# Side-chain requirements of a nanobody designed against a bacterial glutaredoxin

The site considered here, on a glutaredoxin from Betaproteobacteria, mixes charged and nonpolar side chains across helix, strand and loop. A binder must cover the nonpolar surface without stripping water from polar groups that it cannot partner. All structures and changes in binding described below are computed, not measured.

Target sequence: MTALPGRHLTLYSRAWCHLCEQMRDALEPLMREFGATLEVIDVDADPALVALYDELVPVLVCEGVELCHYRLDAERVRAALVRPRA

Starting nanobody: QVQLQESGGGLVAAGGSLRLSCAASGNIIRIIEDGWYRQAPGKERELVASIASDGTTTYADSVKGRFTISRDNAKNTVYLAMASLKPEDTAVYYCAAFILRRSRRNPSILIYRMYWGQGTQVTVSS

Co-folded model of the target and the binder:
Amino acid sequence: MTALPGRHLTLYSRAWCHLCEQMRDALEPLMREFGATLEVIDVDADPALVALYDELVPVLVCEGVELCHYRLDAERVRAALVRPRA
Amino acid sequence: QVQLQESGGGLVAAGGSLRLSCAASGNIIRIIEDGWYRQAPGKERELVASIASDGTTTYADSVKGRFTISRDNAKNTVYLAMASLKPEDTAVYYCAAFILRRSRRNPSILIYRMYWGQGTQVTVSS
Repeated sequence: MTALPGRHLTLYSRAWCHLCEQMRDALEPLMREFGATLEVIDVDADPALVALYDELVPVLVCEGVELCHYRLDAERVRAALVRPRA
Repeated sequence: QVQLQESGGGLVAAGGSLRLSCAASGNIIRIIEDGWYRQAPGKERELVASIASDGTTTYADSVKGRFTISRDNAKNTVYLAMASLKPEDTAVYYCAAFILRRSRRNPSILIYRMYWGQGTQVTVSS
């Protein structure tokens, strides 16, 4: 059997953000464990993202649904990573 | 594009040794973890050995004491030294790496993803 398709998470983040670095660090082992893909997006590169997320970063999203912001919620993230993709 | 290229496979007599290499190339910021997996005919792909960026290693029970994973960070290359080979080690061996890279289309996006090589055959004759 070849590798199973992984889940996809998006982290909205910015430079010089201590909470953002902490969430990225906490996510690495989870993404590795589940073979998932994580995209990390710099909100300051897009004014529409600044308008949405400026006071919320870091924000972790799966399939359009926020899993957590500021601090990692490992229980919610694990739950999202084991669910079948819609 | 990230590419993983395995080398070093082949035919070897039981009790012999082989050293597999896997070179990673392309747009890579950091390799977070490297691993070797294998798949014998009719079986599922299984982890053989892994090495994290902090040097932590993991081995399948079936290869402990016989196989050693190591890494040359300067070359982005991971190695699997296989000793005391047995016929049951016969399989296609795949390199895998969990990699942080920058999106080519949108440089403000960073991507963490597992990448796989195409595999190299190891055959151990009795």

Residues are numbered sequentially along each chain, not by an antibody convention. Each mutant is made from, and compared with, the best nanobody so far, called the working design. Initially this is the starting sequence, for which no binding pose is reliably predicted.

## 1. L110I

L110I, in the nanobody's CDR3, gives a predicted loss. Isoleucine moves the side-chain branch closer to the backbone, but neither sequence docks reliably, so no contact can account for the result.

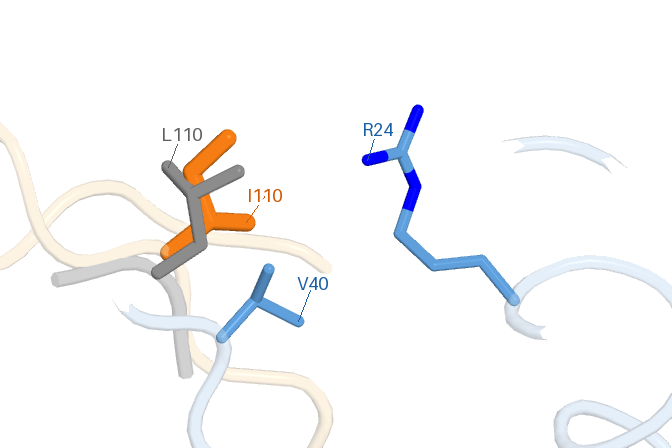
L110I near target R24 and V40, with the old side chain in gray, the new one in orange and target residues in blue. In every panel, a dashed line is a polar contact in that particular model; the discussion ignores those that don't recur across predictions.

## 2. Y112L

Y112L, also in CDR3, scores below the working design. An aromatic ring and its hydroxyl give way to a smaller aliphatic group; with both poses uncertain, the structural cause is unclear.

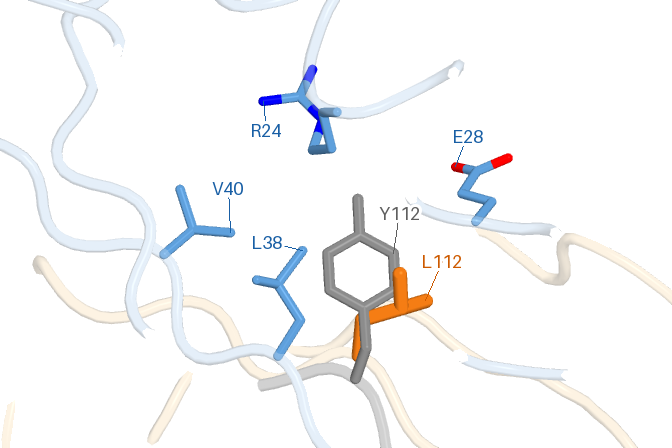
Y112L with target R24, E28, L38 and V40.

## 3. I109V

I109V is predicted to be advantageous and is carried forward. A credible pose now emerges, in which this CDR3 valine grazes target strand residues E39, V40 and I41. Such light contact hardly explains the gain, although a shorter side chain may let the loop settle against the strand.

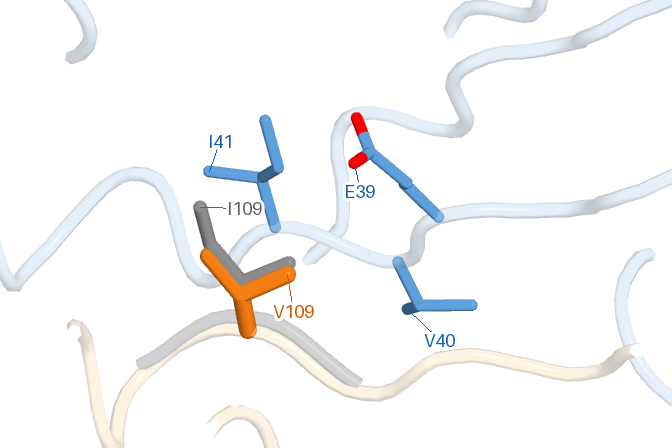
I109V beside target E39, V40 and I41.

## 4. E33Q

E33Q, in CDR1, leaves the predicted binding essentially unchanged and is not retained. The glutamate forms a salt bridge with target R32; the neutral glutamine substitutes a hydrogen bond and still rests against that arginine. Elsewhere, binder R30 loses its salt bridge to target E28, while binder V109 and Y112 gain packing on target I41 and R24, respectively. The charge at position 33 thus seems dispensable.

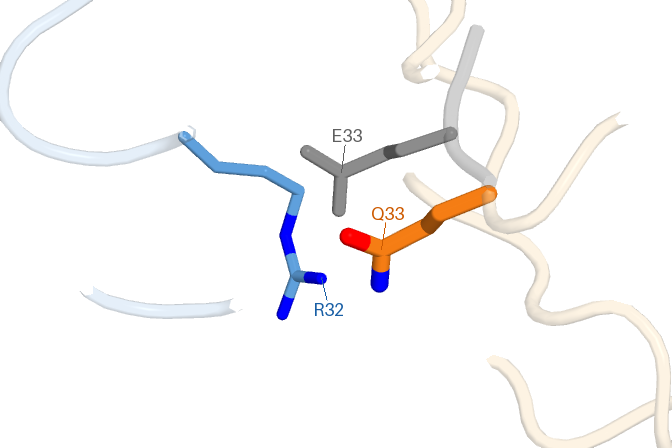
E33Q facing target R32.

## 5. S108L/L110I

S108L/L110I causes a large predicted loss. In the working design, these CDR3 residues make main-chain hydrogen bonds to the target strand, S108 to D42 and L110 to V40. The mutant has no dependable pose, and the two replacements' contributions cannot be separated.

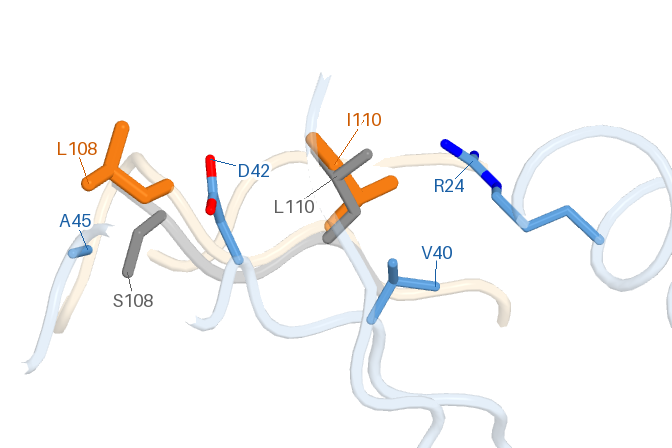
S108L/L110I with target R24, V40, D42 and A45.

## 6. L100W/S108V

L100W/S108V, both in CDR3, scores level with the working design and is set aside. Binder L100 only brushes target R24, whereas the broad tryptophan lies against target R24, E28, L38 and V40 and hydrogen-bonds to E28. Binder V108 meets target A45, but the main-chain bond to D42 disappears.

The neighbours also rearrange. Binder Y112 gives up its hydrogen bond to target R24 and its packing on L38, instead bonding to R32 and touching M31. Binder F98 leaves target M31, and binder R113 settles on target T37. The new contacts appear merely to offset those displaced.

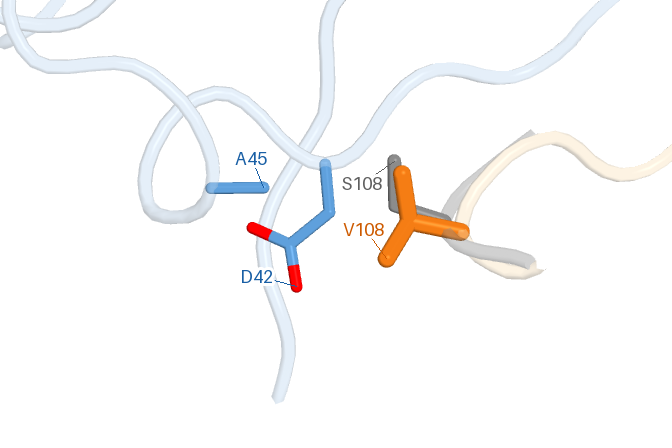
The S108V replacement near target D42 and A45.

## 7. L110V

With L110V, the modelled interface deteriorates sharply, leaving no reliable pose. Valine could in principle preserve the leucine's main-chain bond to target V40, so that contact does not explain the loss. Since isoleucine also fares poorly, this position may need leucine's particular shape, branched one carbon further from the backbone.

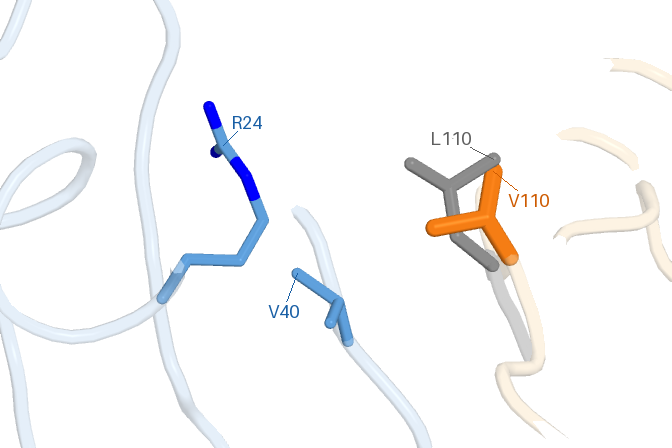
L110V with target R24 and V40.

## 8. Y112F

Y112F is predicted to be severely damaging, and the docking becomes uncertain. The binder tyrosine hydrogen-bonds to target R24, lies against E28, L38 and V40, and pairs its backbone with L38. Phenylalanine lacks only the hydroxyl, which suggests that a ring placed among these charged residues needs a polar tip.

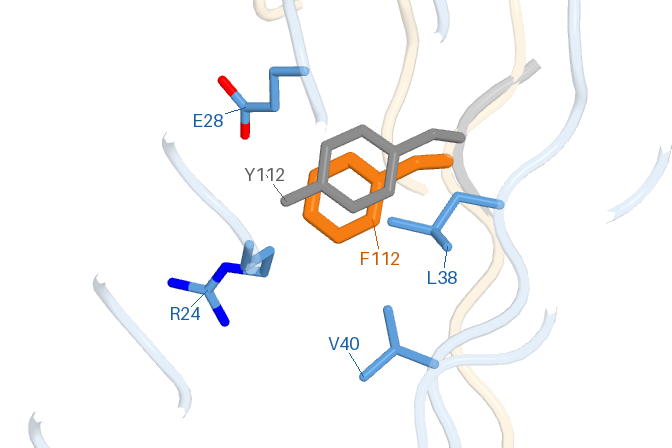
Y112F among target R24, E28, L38 and V40.

## 9. R113M

R113M, in CDR3, brings a large predicted gain and enters the working design. Both side chains make only glancing contact with target A36 and T37, while binder V109 gains packing on target I41 and binder Y112 on target R24. E33Q adds the same packing without benefit, so the contacts leave the gain largely unexplained. Removing a positive charge that has no acidic partner on the target may help.

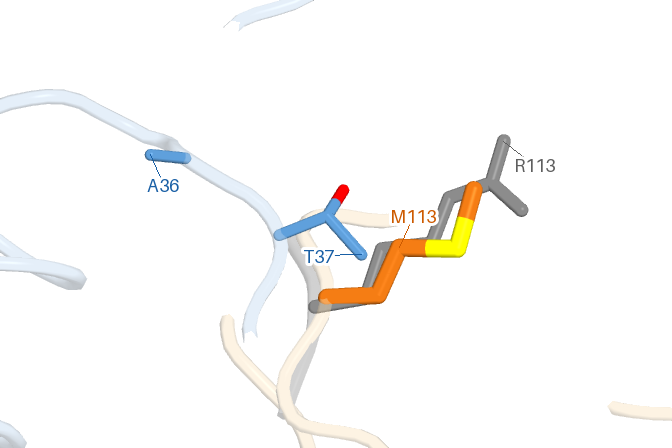
R113M beside target A36 and T37.

## 10. R104S

R104S is predicted to be tolerated, with no real change, and is not adopted. Neither residue at this CDR3 position keeps a persistent contact with the target, which probably explains why length and charge matter so little here.

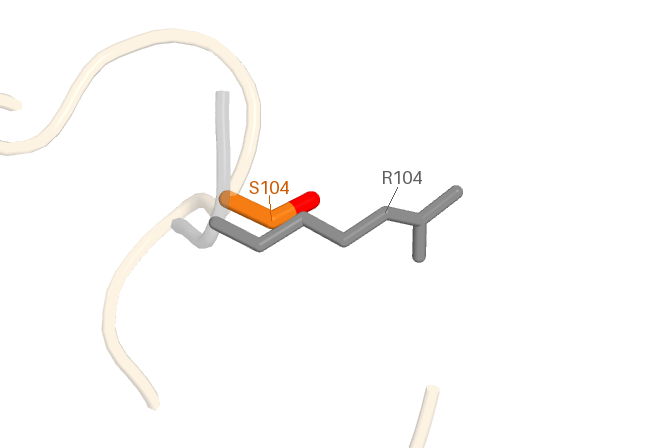
R104S, with no target residue close enough to be drawn.

## 11. I32P

I32P, in CDR1, scores far below the working design. Proline still packs against target E28, as isoleucine does, but binder Y112 loses its hydrogen bond to target R24. Proline restricts the backbone and lacks an amide hydrogen, so it may distort CDR1 and disturb the neighbouring CDR3.

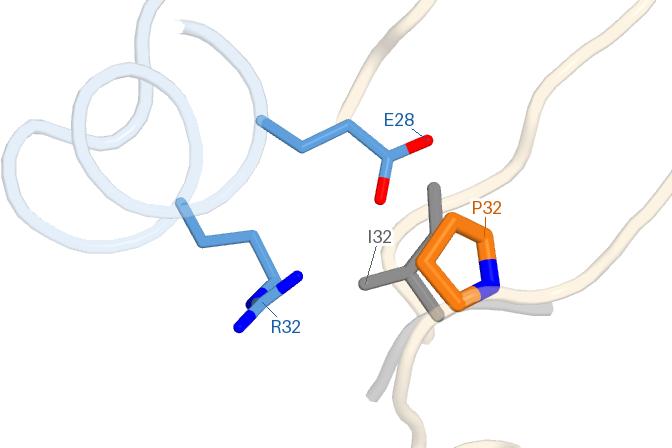
Binder I32P with target E28 and R32.

## 12. F98M

F98M produces a steep predicted loss, with no well-defined pose. The CDR3 phenylalanine rests on target helix residues M31 and R32, where a flat ring suits both the methionine and the arginine's long side chain. A flexible methionine, although nonpolar, probably cannot supply the same surface.

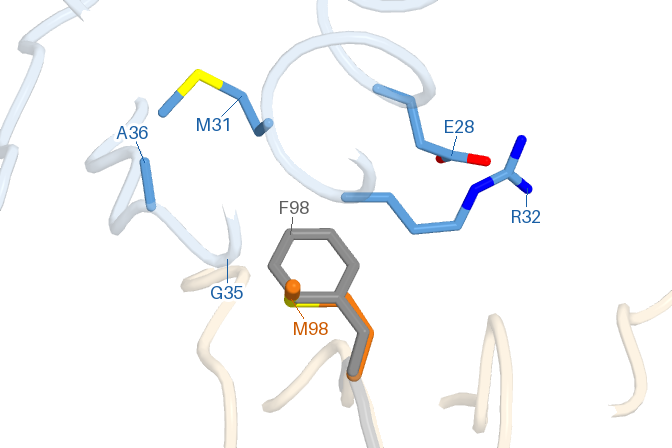
F98M laid onto the earlier design's pose, near target E28, M31, R32 and A36.

## 13. F98R

The modelled interface deteriorates markedly with F98R, and the nanobody again cannot be placed with confidence. Arginine would replace the ring on target M31 with a positive charge close to target R32. Taken with F98M, this points to a need for the ring itself, with repulsion a possible added cost.

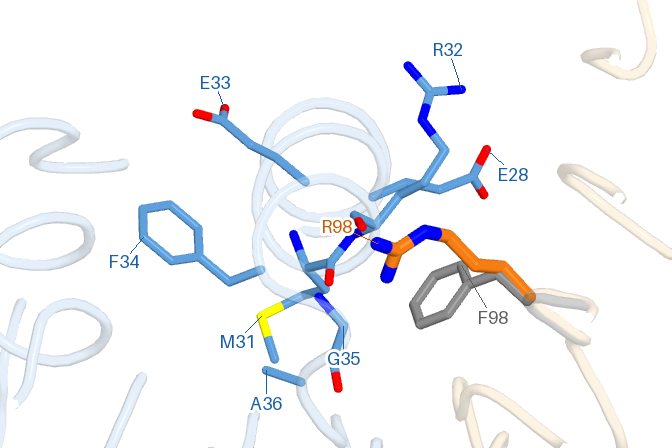
F98R laid onto the earlier design's pose, near target E28, M31, R32 and A36.

## 14. Y112F

Y112F, now made alongside M113, again gives a large predicted loss and an unresolved pose. In this working design the tyrosine hydrogen-bonds to both target R24 and E28, packs against these and L38 and V40, and keeps its backbone pairing with L38. The gain from position 113 evidently does not compensate for the missing hydroxyl.

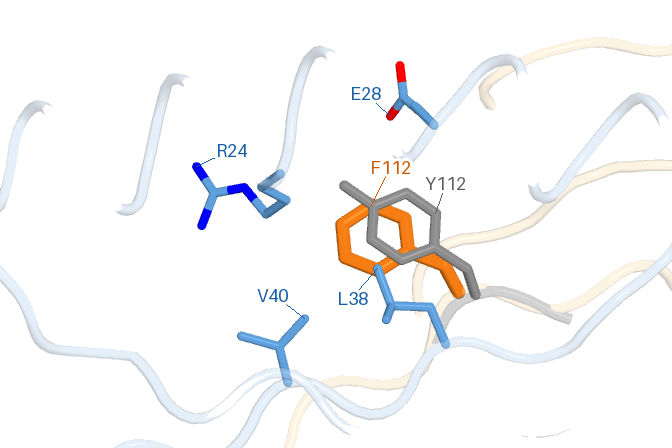
Y112F with target R24, E28, L38 and V40.

## 15. V109T/M113H

With V109T/M113H the modelled interface improves, and both replacements are carried forward. Threonine, a polar counterpart of valine, stays against target E39 but no longer packs on I41. Histidine hydrogen-bonds to target T37, which methionine scarcely reaches, while binder S108 loses its main-chain bond to target D42. The new bond from a largely uncharged side chain plausibly helps, but neither replacement can be credited alone.

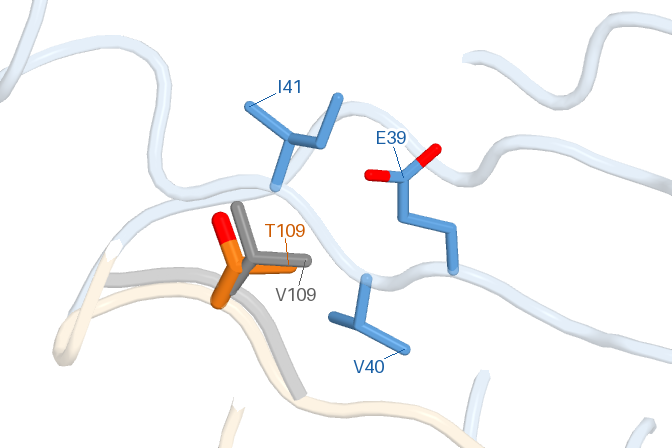
The V109T replacement beside target E39, V40 and I41.

## 16. L110P/M114V

L110P/M114V, both in CDR3, is predicted to be heavily damaging and yields no trustworthy pose. Binder M114 only skims target G35, whereas binder L110 bonds to the backbone of target V40. Proline cannot donate a main-chain hydrogen bond and fits poorly into paired strands, making it the likelier cause, although M114V is not tested alone.

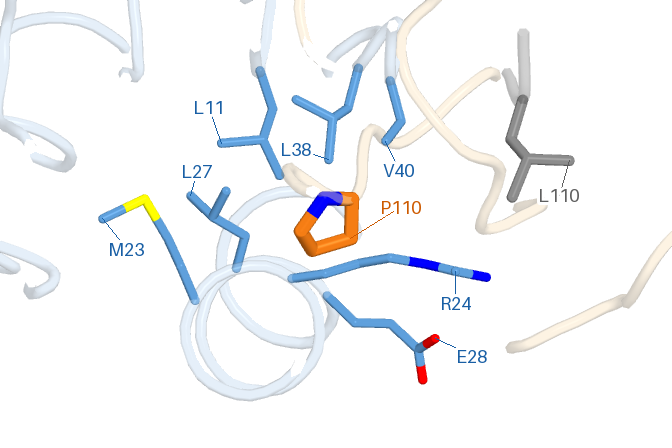
L110P laid onto the earlier design's pose, near target R24, L27, L38 and V40.

## What the target asks of a binder

The best design overall is mutant 15, which differs from the start by I109T/R113H. It scores far above the starting nanobody and has a confidently predicted interface.

Final sequence: QVQLQESGGGLVAAGGSLRLSCAASGNIIRIIEDGWYRQAPGKERELVASIASDGTTTYADSVKGRFTISRDNAKNTVYLAMASLKPEDTAVYYCAAFILRRSRRNPSTLIYHMYWGQGTQVTVSS

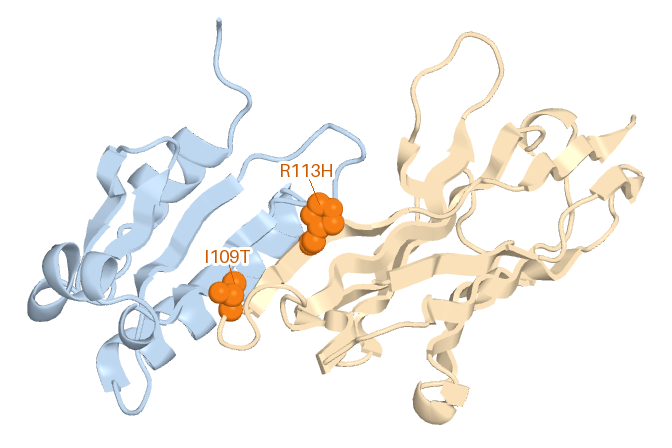
The final complex, with the target in pale blue, the binder in pale orange and side chains that differ from the start as orange spheres.

The predictions favor a CDR3 that runs along the target strand, with binder L110 and Y112 pairing their backbones with target V40 and L38. Position 110 prefers leucine. Position 112 needs tyrosine, apparently for a ring that covers target L38 and V40 and a hydroxyl that reaches R24 and E28. On either side, the models favor a compact residue at 109, against target E39, and methionine or histidine over arginine at 113, where histidine can bond to target T37.

On the target helix, the predictions favor the aromatic binder F98 against M31 and R32. CDR1 adds a salt bridge from R30 to target E28, packing from I32 on target E28 and R32, and packing from E33 on target R32; framework W116 rests on target A3. Binder positions 33 and 104 tolerate the uncharged residues tried. The changes predicted to be worth avoiding are proline at 32, isoleucine, valine and probably proline at 110, and loss of the ring at 98 or the hydroxyl at 112.